Scientist: The target is the BetI-type transcriptional repressor C-terminal domain-containing protein from Mycobacteroides chelonae.

Target sequence: MNGNYWVSLVDQDRDSVLLFFEFCLNAARGTIARTEVAQELDMTRKSIATLLLRAGARLNQPLHAPPDELASVILALCSGYDLQQLVEPQSISPDVFISTLARFVERI

Starting binder: MKLEYYKKKLKKYSKKMLKLAEKYKDGGLSYDDYQEFLELNRAYAVVFMDALLDEIEEDKEEEEE

Predicted structure:
């Protein structure tokens, strides 16, 4: 269940992941609207930060760092995983990535 | 069950993103399509995190018994 559960949850198609990075790179180069990509990334970070604050309150475990910074690190880890999987499929199993991410989130 | 809830939402978002990626390869995306893809990517990330935090909270509850 746990292994099959997380594989099912992270079932993103290669073409979708490629398109996301294409948008990010084009925004960085100035070939498409950088502001819109930056705004969506900022909204994603803020939404995750809100989830982290709510989890900390439910568990009575206050966060040791600003939640926006923690969300940024989490997104960076996810982006790094996605990029490595694009270049070397199966370089890291989804189970290992998810369990490691969960341990990182628990320590916050 | 929460597992089926999260799985259903993530699959829905992923399917929509794939259709937009295929459209991009076929001739490109309109401005509205571009915005939709970015919104779907955000929704996917948020639901993924929600599922992860729910699992962490369940594990913590079991440890404290």
């Amino acid at each position: 269940m746990n292994g099959n559960y997380w594989v099912s949850l992270v079932d993103q198609d290669r073409d979708s992941v490629l398109l996301f990075f294409e948008f990010c790179l084009n925004a960085a180069r100035g070939t498409i609207a950088r502001t819109e990509v930056a705004q969506e990334l900022d909204m994603t970070r803020k939404s995750i930060a809100t989830l982290l604050l709510r989890a900390g309150a439910r568990l009575n475990q206050p966060l040791h760092a600003p939640p926006d910074e923690l969300a940024s690190v989490i997104l960076a880890l996810c982006s790094g995983y996605d990029l490595q999987q694009l270049v070397e499929p199966q370089s890291i199993s989804p189970d290992v990535f998810i369990s490691t991410l969960a341990r990182f989130v628990e320590r916050i | 069950m929460k597992l089926e809830y999260y799985k259903k939402k993530l699959k829905k978002y992923s399917k929509k993103m794939l259709k937009l990626a295929e459209k991009y390869k076929d001739g490109g995306l309109s401005y509205d399509d571009y915005q939709e893809f970015l919104e779907l990517n955000r929704a996917y990330a948020v639901v993924f995190m929600d599922a992860l935090l729910d699992e962490i909270e369940e594990d913590k509850e079991e440890e404290e018994e």

Colleague: All structures here, and all verdicts on binding, are computed rather than measured.

Scientist: Tell me if editing the binder's Leu3 to Gln, Gln35 to Ala, Tyr44 to Phe and Leu52 to Val compromises binding.

Colleague: No, predicted binding is intact. In the second helix, Phe44 lacks the hydroxyl that bonded to target Leu9's backbone, and the shorter Val52 keeps target Ala102 but loses Trp6 and Leu101. These losses seem tolerable, but the starting design remains the parent sequence.

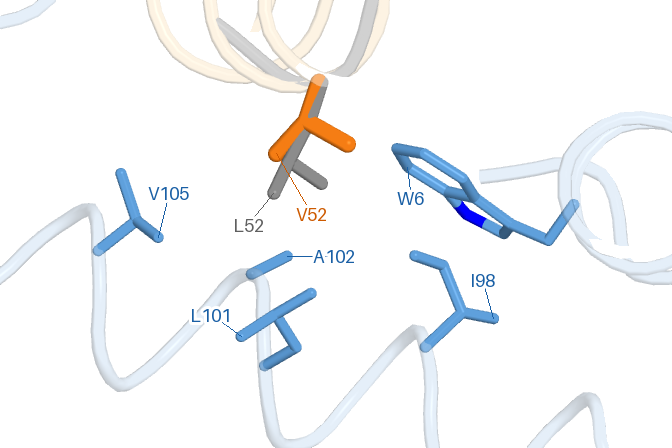
Leu52 to Val near target Trp6, Leu101 and Ala102, with the old side chain gray, the new one orange and target residues blue. Each close-up shows one of several predicted models, with close polar atoms joined by dashes; some don't hold up in repeat predictions, and the text doesn't count them.

Scientist: Evaluate Tyr6 to Ile, Leu18 to Phe, Ala51 to Arg and Glu55 to Trp: better, worse or equivalent?

Colleague: Equivalent, as modelled. The large Trp55 extends beyond target Trp6 to Met1 and Ala102, while Phe18 repeats leucine's contacts and the other two hardly engage. The extra bulk brings no evident gain.

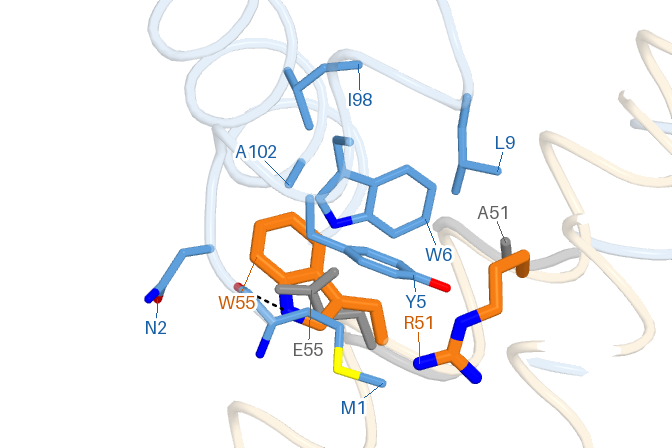
Glu55 to Trp and Ala51 to Arg near target Met1, Trp6 and Ala102.

Scientist: Do Leu10 to Tyr, Ser14 to Tyr, Leu18 to Pro and Glu57 to Thr gain affinity?

Colleague: No, they reduce predicted affinity. Tyr14 loses a hydrogen bond to target Asp11. Pro18, lacking an amide hydrogen, loses the backbone bond to target Ser16 and may distort the first helix. Thr57 trades a salt bridge with target Arg58 for a hydrogen bond. Any of these could contribute.

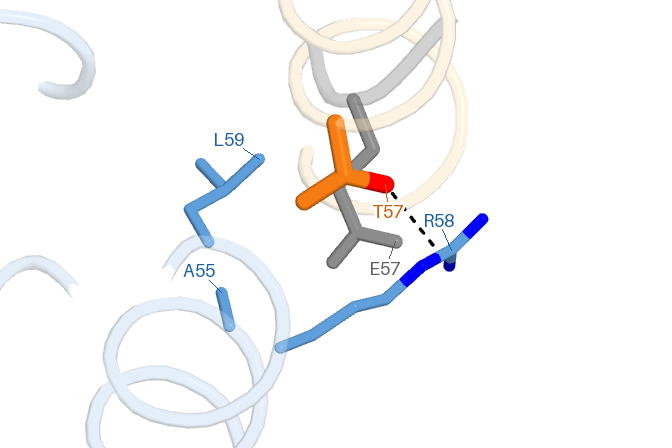
Glu57 to Thr beside target Ala55, Arg58 and Leu59.

Scientist: With Leu3 to Gln, Tyr6 to Arg, Ala45 to Thr and Glu58 to Asp, does the binder hold on any differently?

Colleague: Yes, it is predicted to hold on better. Gln3 makes a backbone hydrogen bond with target Tyr5, which Arg6 only grazes. Thr45 fills out against target Thr44, and Asp58 pairs with target Arg58 where glutamate had no stable partner. The credit can't be divided, and all four edits enter the parent sequence.

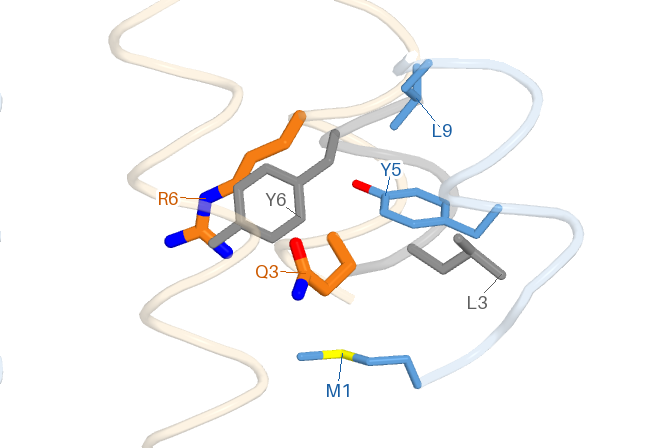
Leu3 to Gln and Tyr6 to Arg near target Met1, Tyr5 and Leu9.

Scientist: Tell me if Lys2 to Thr, Tyr24 to His and Leu52 to Val compromise binding.

Colleague: No, computed binding holds, and the parent sequence stays. His24 preserves the ring against target Leu19 and the hydrogen bond to Glu22. Val52 again sheds contacts without apparent cost, and position 2 stays off the target.

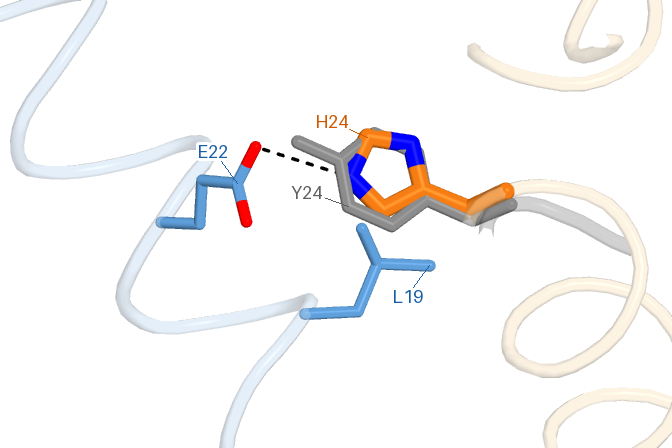
Tyr24 to His beside target Leu19 and Glu22.

Scientist: How do you rate Ala21 to Ile, Tyr44 to Val, Glu57 to Tyr and Glu61 to Pro?

Colleague: A worse binder, by prediction. Both glutamates formed salt bridges with target Arg58, and neither neutral replacement can, which plausibly matters. Ile21 also shifts from target Leu19 to Ser16, and Val44 drops the bond to target Leu9.

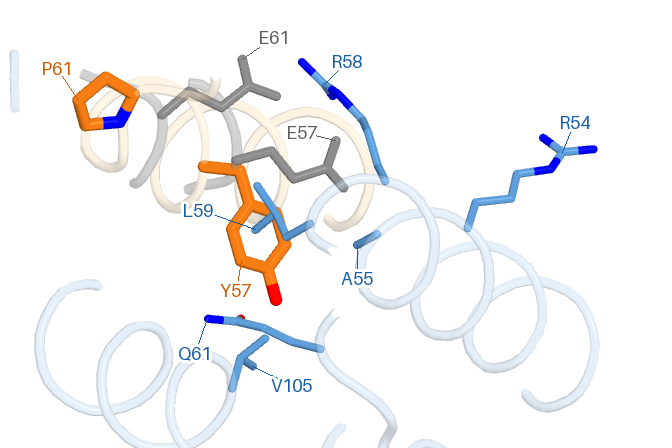
Glu57 to Tyr and Glu61 to Pro around target Arg58 and Leu59.

Scientist: Is there an affinity gain from Lys19 to Ala, Asp33 to Glu and Tyr44 to Phe?

Colleague: No, expected affinity is about the same. Positions 19 and 33 make no lasting target contact. Phe44 still rests on target Gln12, suggesting again that the hydroxyl is dispensable.

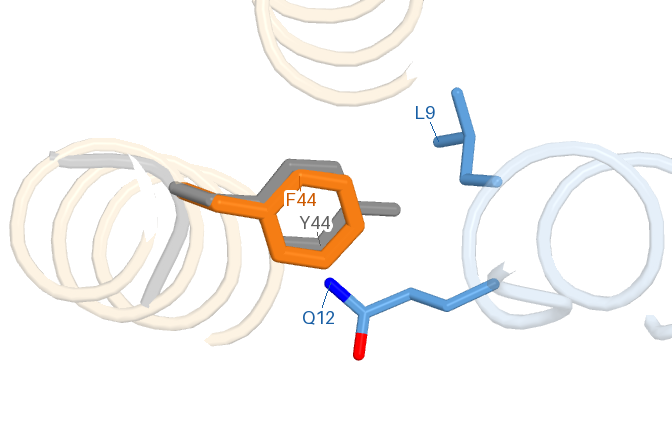
Tyr44 to Phe beside target Leu9 and Gln12.

Scientist: Do Tyr24 to Lys, Leu38 to Val and Ile56 to Leu change the binder's hold?

Colleague: Yes, the modelled hold weakens. Lys24 gains a salt bridge to target Glu22 but gives up ring packing there. Val38 exchanges target Val37 for Phe23, while Leu56 keeps isoleucine's partners and adds target Met1. The contacts offer no clear culprit.

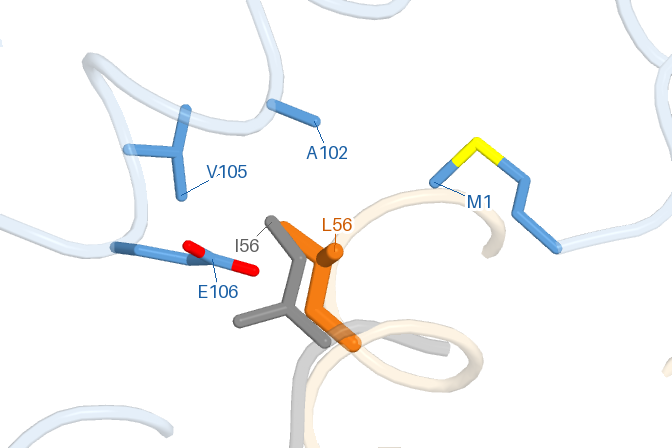
Ile56 to Leu among target Met1, Ala102, Val105 and Glu106.

Scientist: Tell me if Tyr24 to Arg, Tyr34 to Leu, Leu38 to Glu and Tyr44 to Phe compromise binding.

Colleague: Yes, predicted binding suffers. Glu38 loses the contact with target Val37 and puts a negative charge beside target Glu36 and Glu40, so repulsion is a likely contributor. Leu34 reaches only target Phe23, and Arg24's salt bridge to target Glu22 doesn't rescue the mutant.

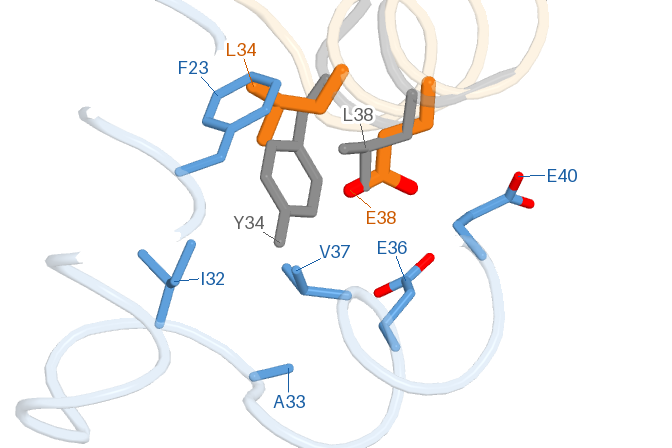
Leu38 to Glu and Tyr34 to Leu near target Phe23, Glu36, Val37 and Glu40.

Scientist: Evaluate Phe37 to Ala, Asn41 to Arg and Thr45 to Ser.

Colleague: A worse binder, computationally. Phe37 spanned target Ser16, Leu19, Phe20 and Phe23, whereas alanine touches only Phe23. Ser45 loosens against target Thr44. The lost packing probably outweighs Arg41's new bonds to target Gln12 and Asp82.

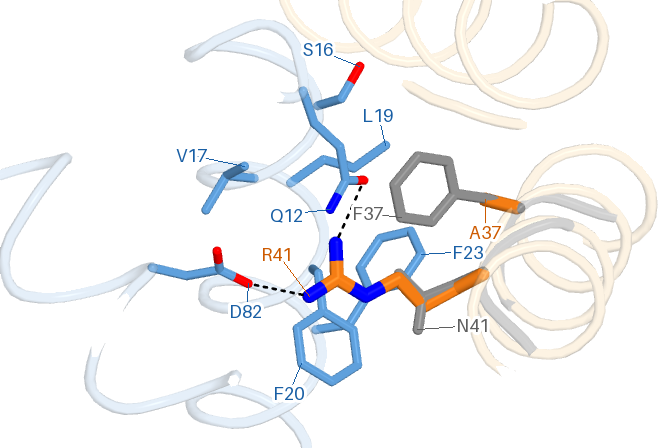
Phe37 to Ala and Asn41 to Arg near target Gln12, Phe20, Phe23 and Asp82.

Scientist: Does affinity improve with Met49 to Glu, Ile56 to Glu and Glu61 to Ala?

Colleague: No, predicted affinity falls sharply, and no reliable bound arrangement emerges. In the parent sequence, Met49 lies on target Ile48 and Ile74, and Ile56 on target Ala102, Val105 and Glu106. Burying carboxylates in such largely greasy sites is presumably costly. Ala61 also cannot pair with target Arg58.

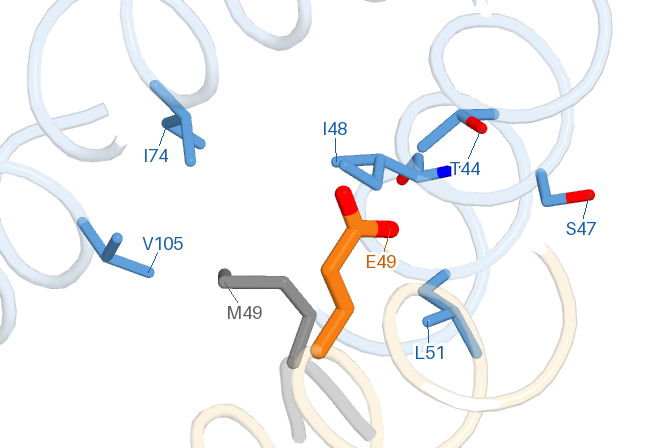
Met49 to Glu near target Ile48 and Ile74, with the mutant laid onto the parent sequence's pose.

Scientist: If we swap in Leu10 to Met, Ser14 to Val, Tyr34 to Ile and Asp54 to Arg, is the hold any different?

Colleague: Not really; it is modelled much as before. Met10 keeps the contact with target Leu9. Val14 loses a bond to target Asp13, Ile34 retains only target Phe23, and Arg54 turns attraction to target Arg58 into repulsion. The contacts don't explain why that is tolerated.

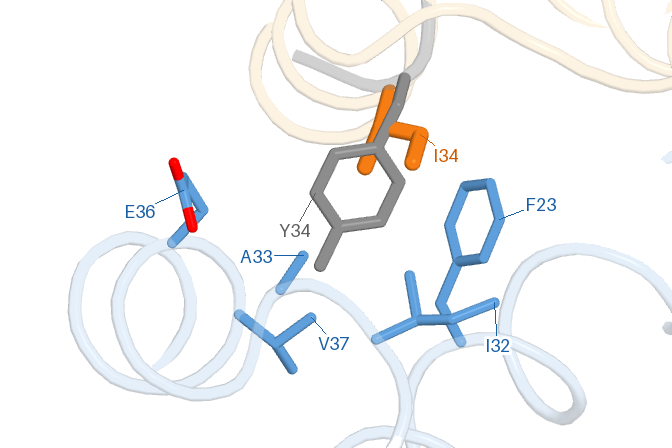
Tyr34 to Ile near target Phe23, Ile32 and Glu36.

Scientist: Tell me if Met17 to Trp, Tyr44 to Phe, Val46 to Ala and Glu57 to Ser compromise binding.

Colleague: Yes, severely, by prediction. Ser57 forfeits the salt bridge to target Arg58, and Ala46 pulls back from target Ser47. Trp17 presses on target Gln12 and Ser16 while nearby first-helix hydrogen bonds vanish, so its bulk may be displacing that helix.

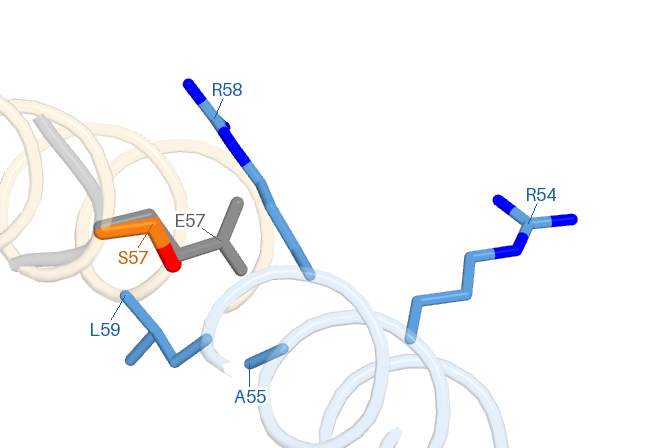
Glu57 to Ser beside target Ala55, Arg58 and Leu59.

Scientist: Evaluate Lys7 to Ala, Lys9 to Leu and Tyr34 to Ser.

Colleague: A better binder, as predicted, and it becomes the parent sequence. Ala7 still touches target Tyr5, Leu9 stays off the target, and Ser34 keeps target Phe23 while losing Ile32 and Glu36. Binder Leu38 now reaches that Phe23 too, but it also did in mutants that gained nothing, so the reason is unclear.

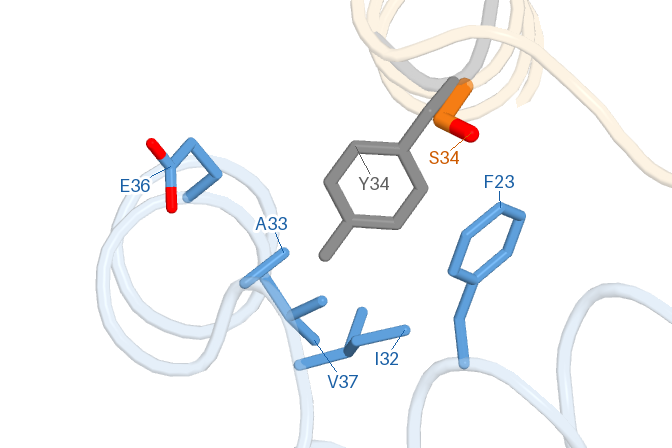
Tyr34 to Ser near target Phe23, Ile32 and Glu36.

Scientist: Are Phe37 to Val, Arg42 to Val and Phe48 to Arg a gain in affinity?

Colleague: No, computed affinity drops steeply. Val37 loses target Ser16 and Phe20, and Val42 loses the salt bridge to target Glu40. Arg48 brings charge to a hydrophobic patch, keeping target Trp6 but losing Val10 and Ile98. Several likely anchors go together.

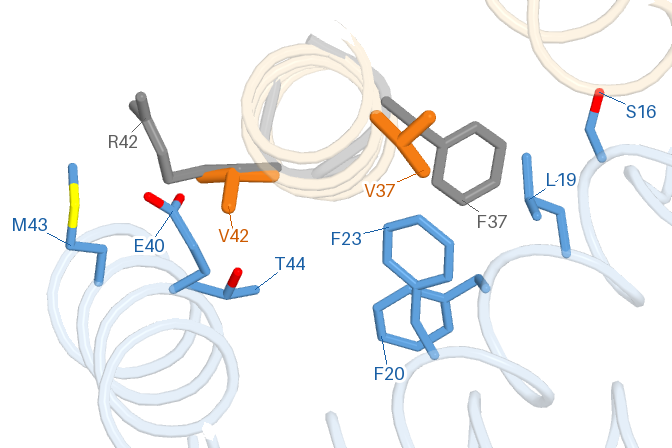
Phe37 to Val and Arg42 to Val near target Phe20, Phe23 and Glu40.

Scientist: What happens to the hold with Tyr24 to Phe, Phe37 to Leu, Ile56 to Pro and Glu57 to Leu?

Colleague: It is predicted to become far weaker. Phe24 keeps target Leu19, but Leu37 misses target Ser16 and Phe20. Positions 56, 57 and 60 all let go of the target, suggesting that proline disrupts the end of the second helix.

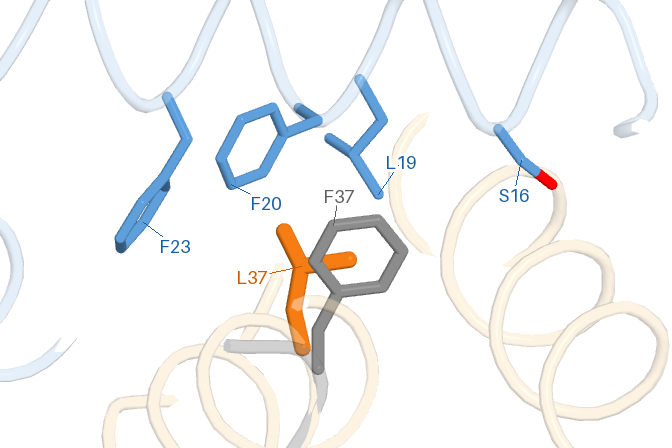
Phe37 to Leu among target Ser16, Leu19, Phe20 and Phe23.

Scientist: Tell me if Leu10 to Arg, Asp50 to Asn, Ala51 to Ile and Glu55 to Met compromise binding.

Colleague: Yes, modelled binding declines, despite Arg10's new bonds to the target backbone. Met55 loses the hydrogen bond to target Trp6, and both Ile51 and binder Phe48 leave that ring. Asn50 still touches target Leu51. Disturbed packing around the tryptophan may be responsible.

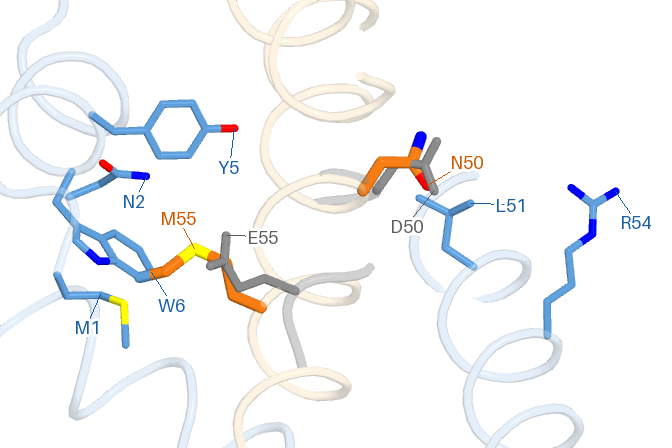
Glu55 to Met and Asp50 to Asn near target Tyr5, Trp6 and Leu51.

Scientist: Evaluate Leu10 to Gln, Asp50 to Glu and Leu53 to Ala.

Colleague: A worse binder, in the prediction. Polar Gln10 leaves target Leu9, and Ala53 is too short to reach target Leu51 and Leu52, while Glu50 keeps aspartate's contact. Lost hydrophobic packing is the likely cost.

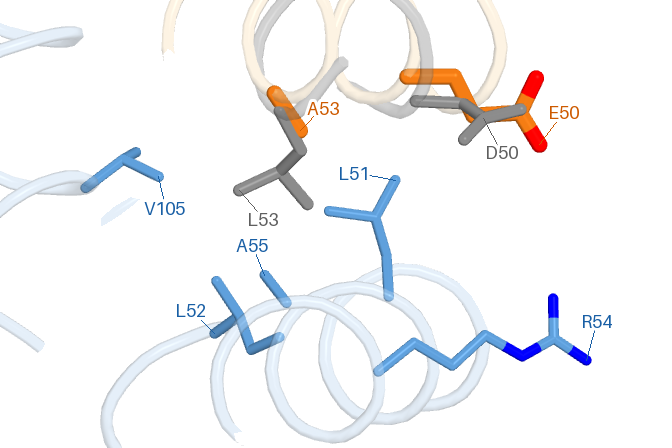
Leu53 to Ala and Asp50 to Glu near target Leu51, Leu52 and Ala55.

Scientist: Which design is best overall?

Colleague: The parent sequence carrying Leu3 to Gln, Tyr6 to Arg, Lys7 to Ala, Lys9 to Leu, Tyr34 to Ser, Ala45 to Thr and Glu58 to Asp. It is predicted to bind far better than the start, with a confidently modelled interface.

Its sequence: MKQEYRAKLLKKYSKKMLKLAEKYKDGGLSYDDSQEFLELNRAYTVVFMDALLDEIEDDKEEEEE

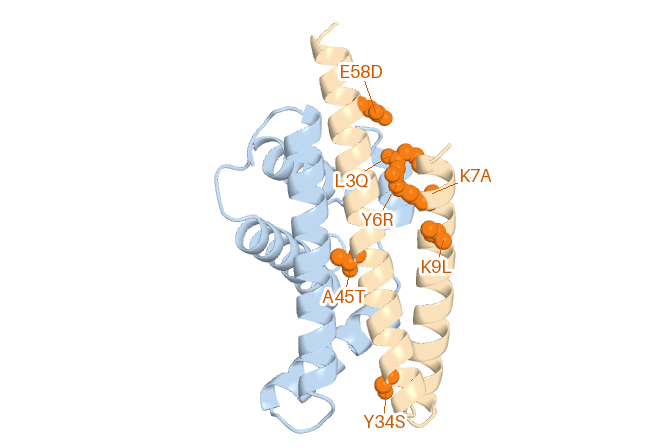
The final complex, with the target pale blue, the binder pale orange and side chains changed from the start as orange spheres.

Scientist: What does this target want from a binder?

Colleague: The edits came in groups, so individual roles are inferred. The predictions favor a hydrophobic face along the second helix: Phe37 against target Leu19, Phe20 and Phe23, Leu38 against target Val37, Phe48 against target Trp6, Met49 against target Ile48, Leu53 against target Leu51 and Leu52, and Ile56 against target Val105. On the first helix, they favor leucine or methionine at 10.

Around that face, they favor complementary charges, with Arg42 meeting target Glu40, and Glu57 and Glu61 meeting target Arg58. Positions 34 and 52 tolerate smaller side chains. They disfavor shrinking Phe37 or Leu53, putting charge at 38, 48, 49 or 56, neutralizing Glu57, and placing proline within the helices.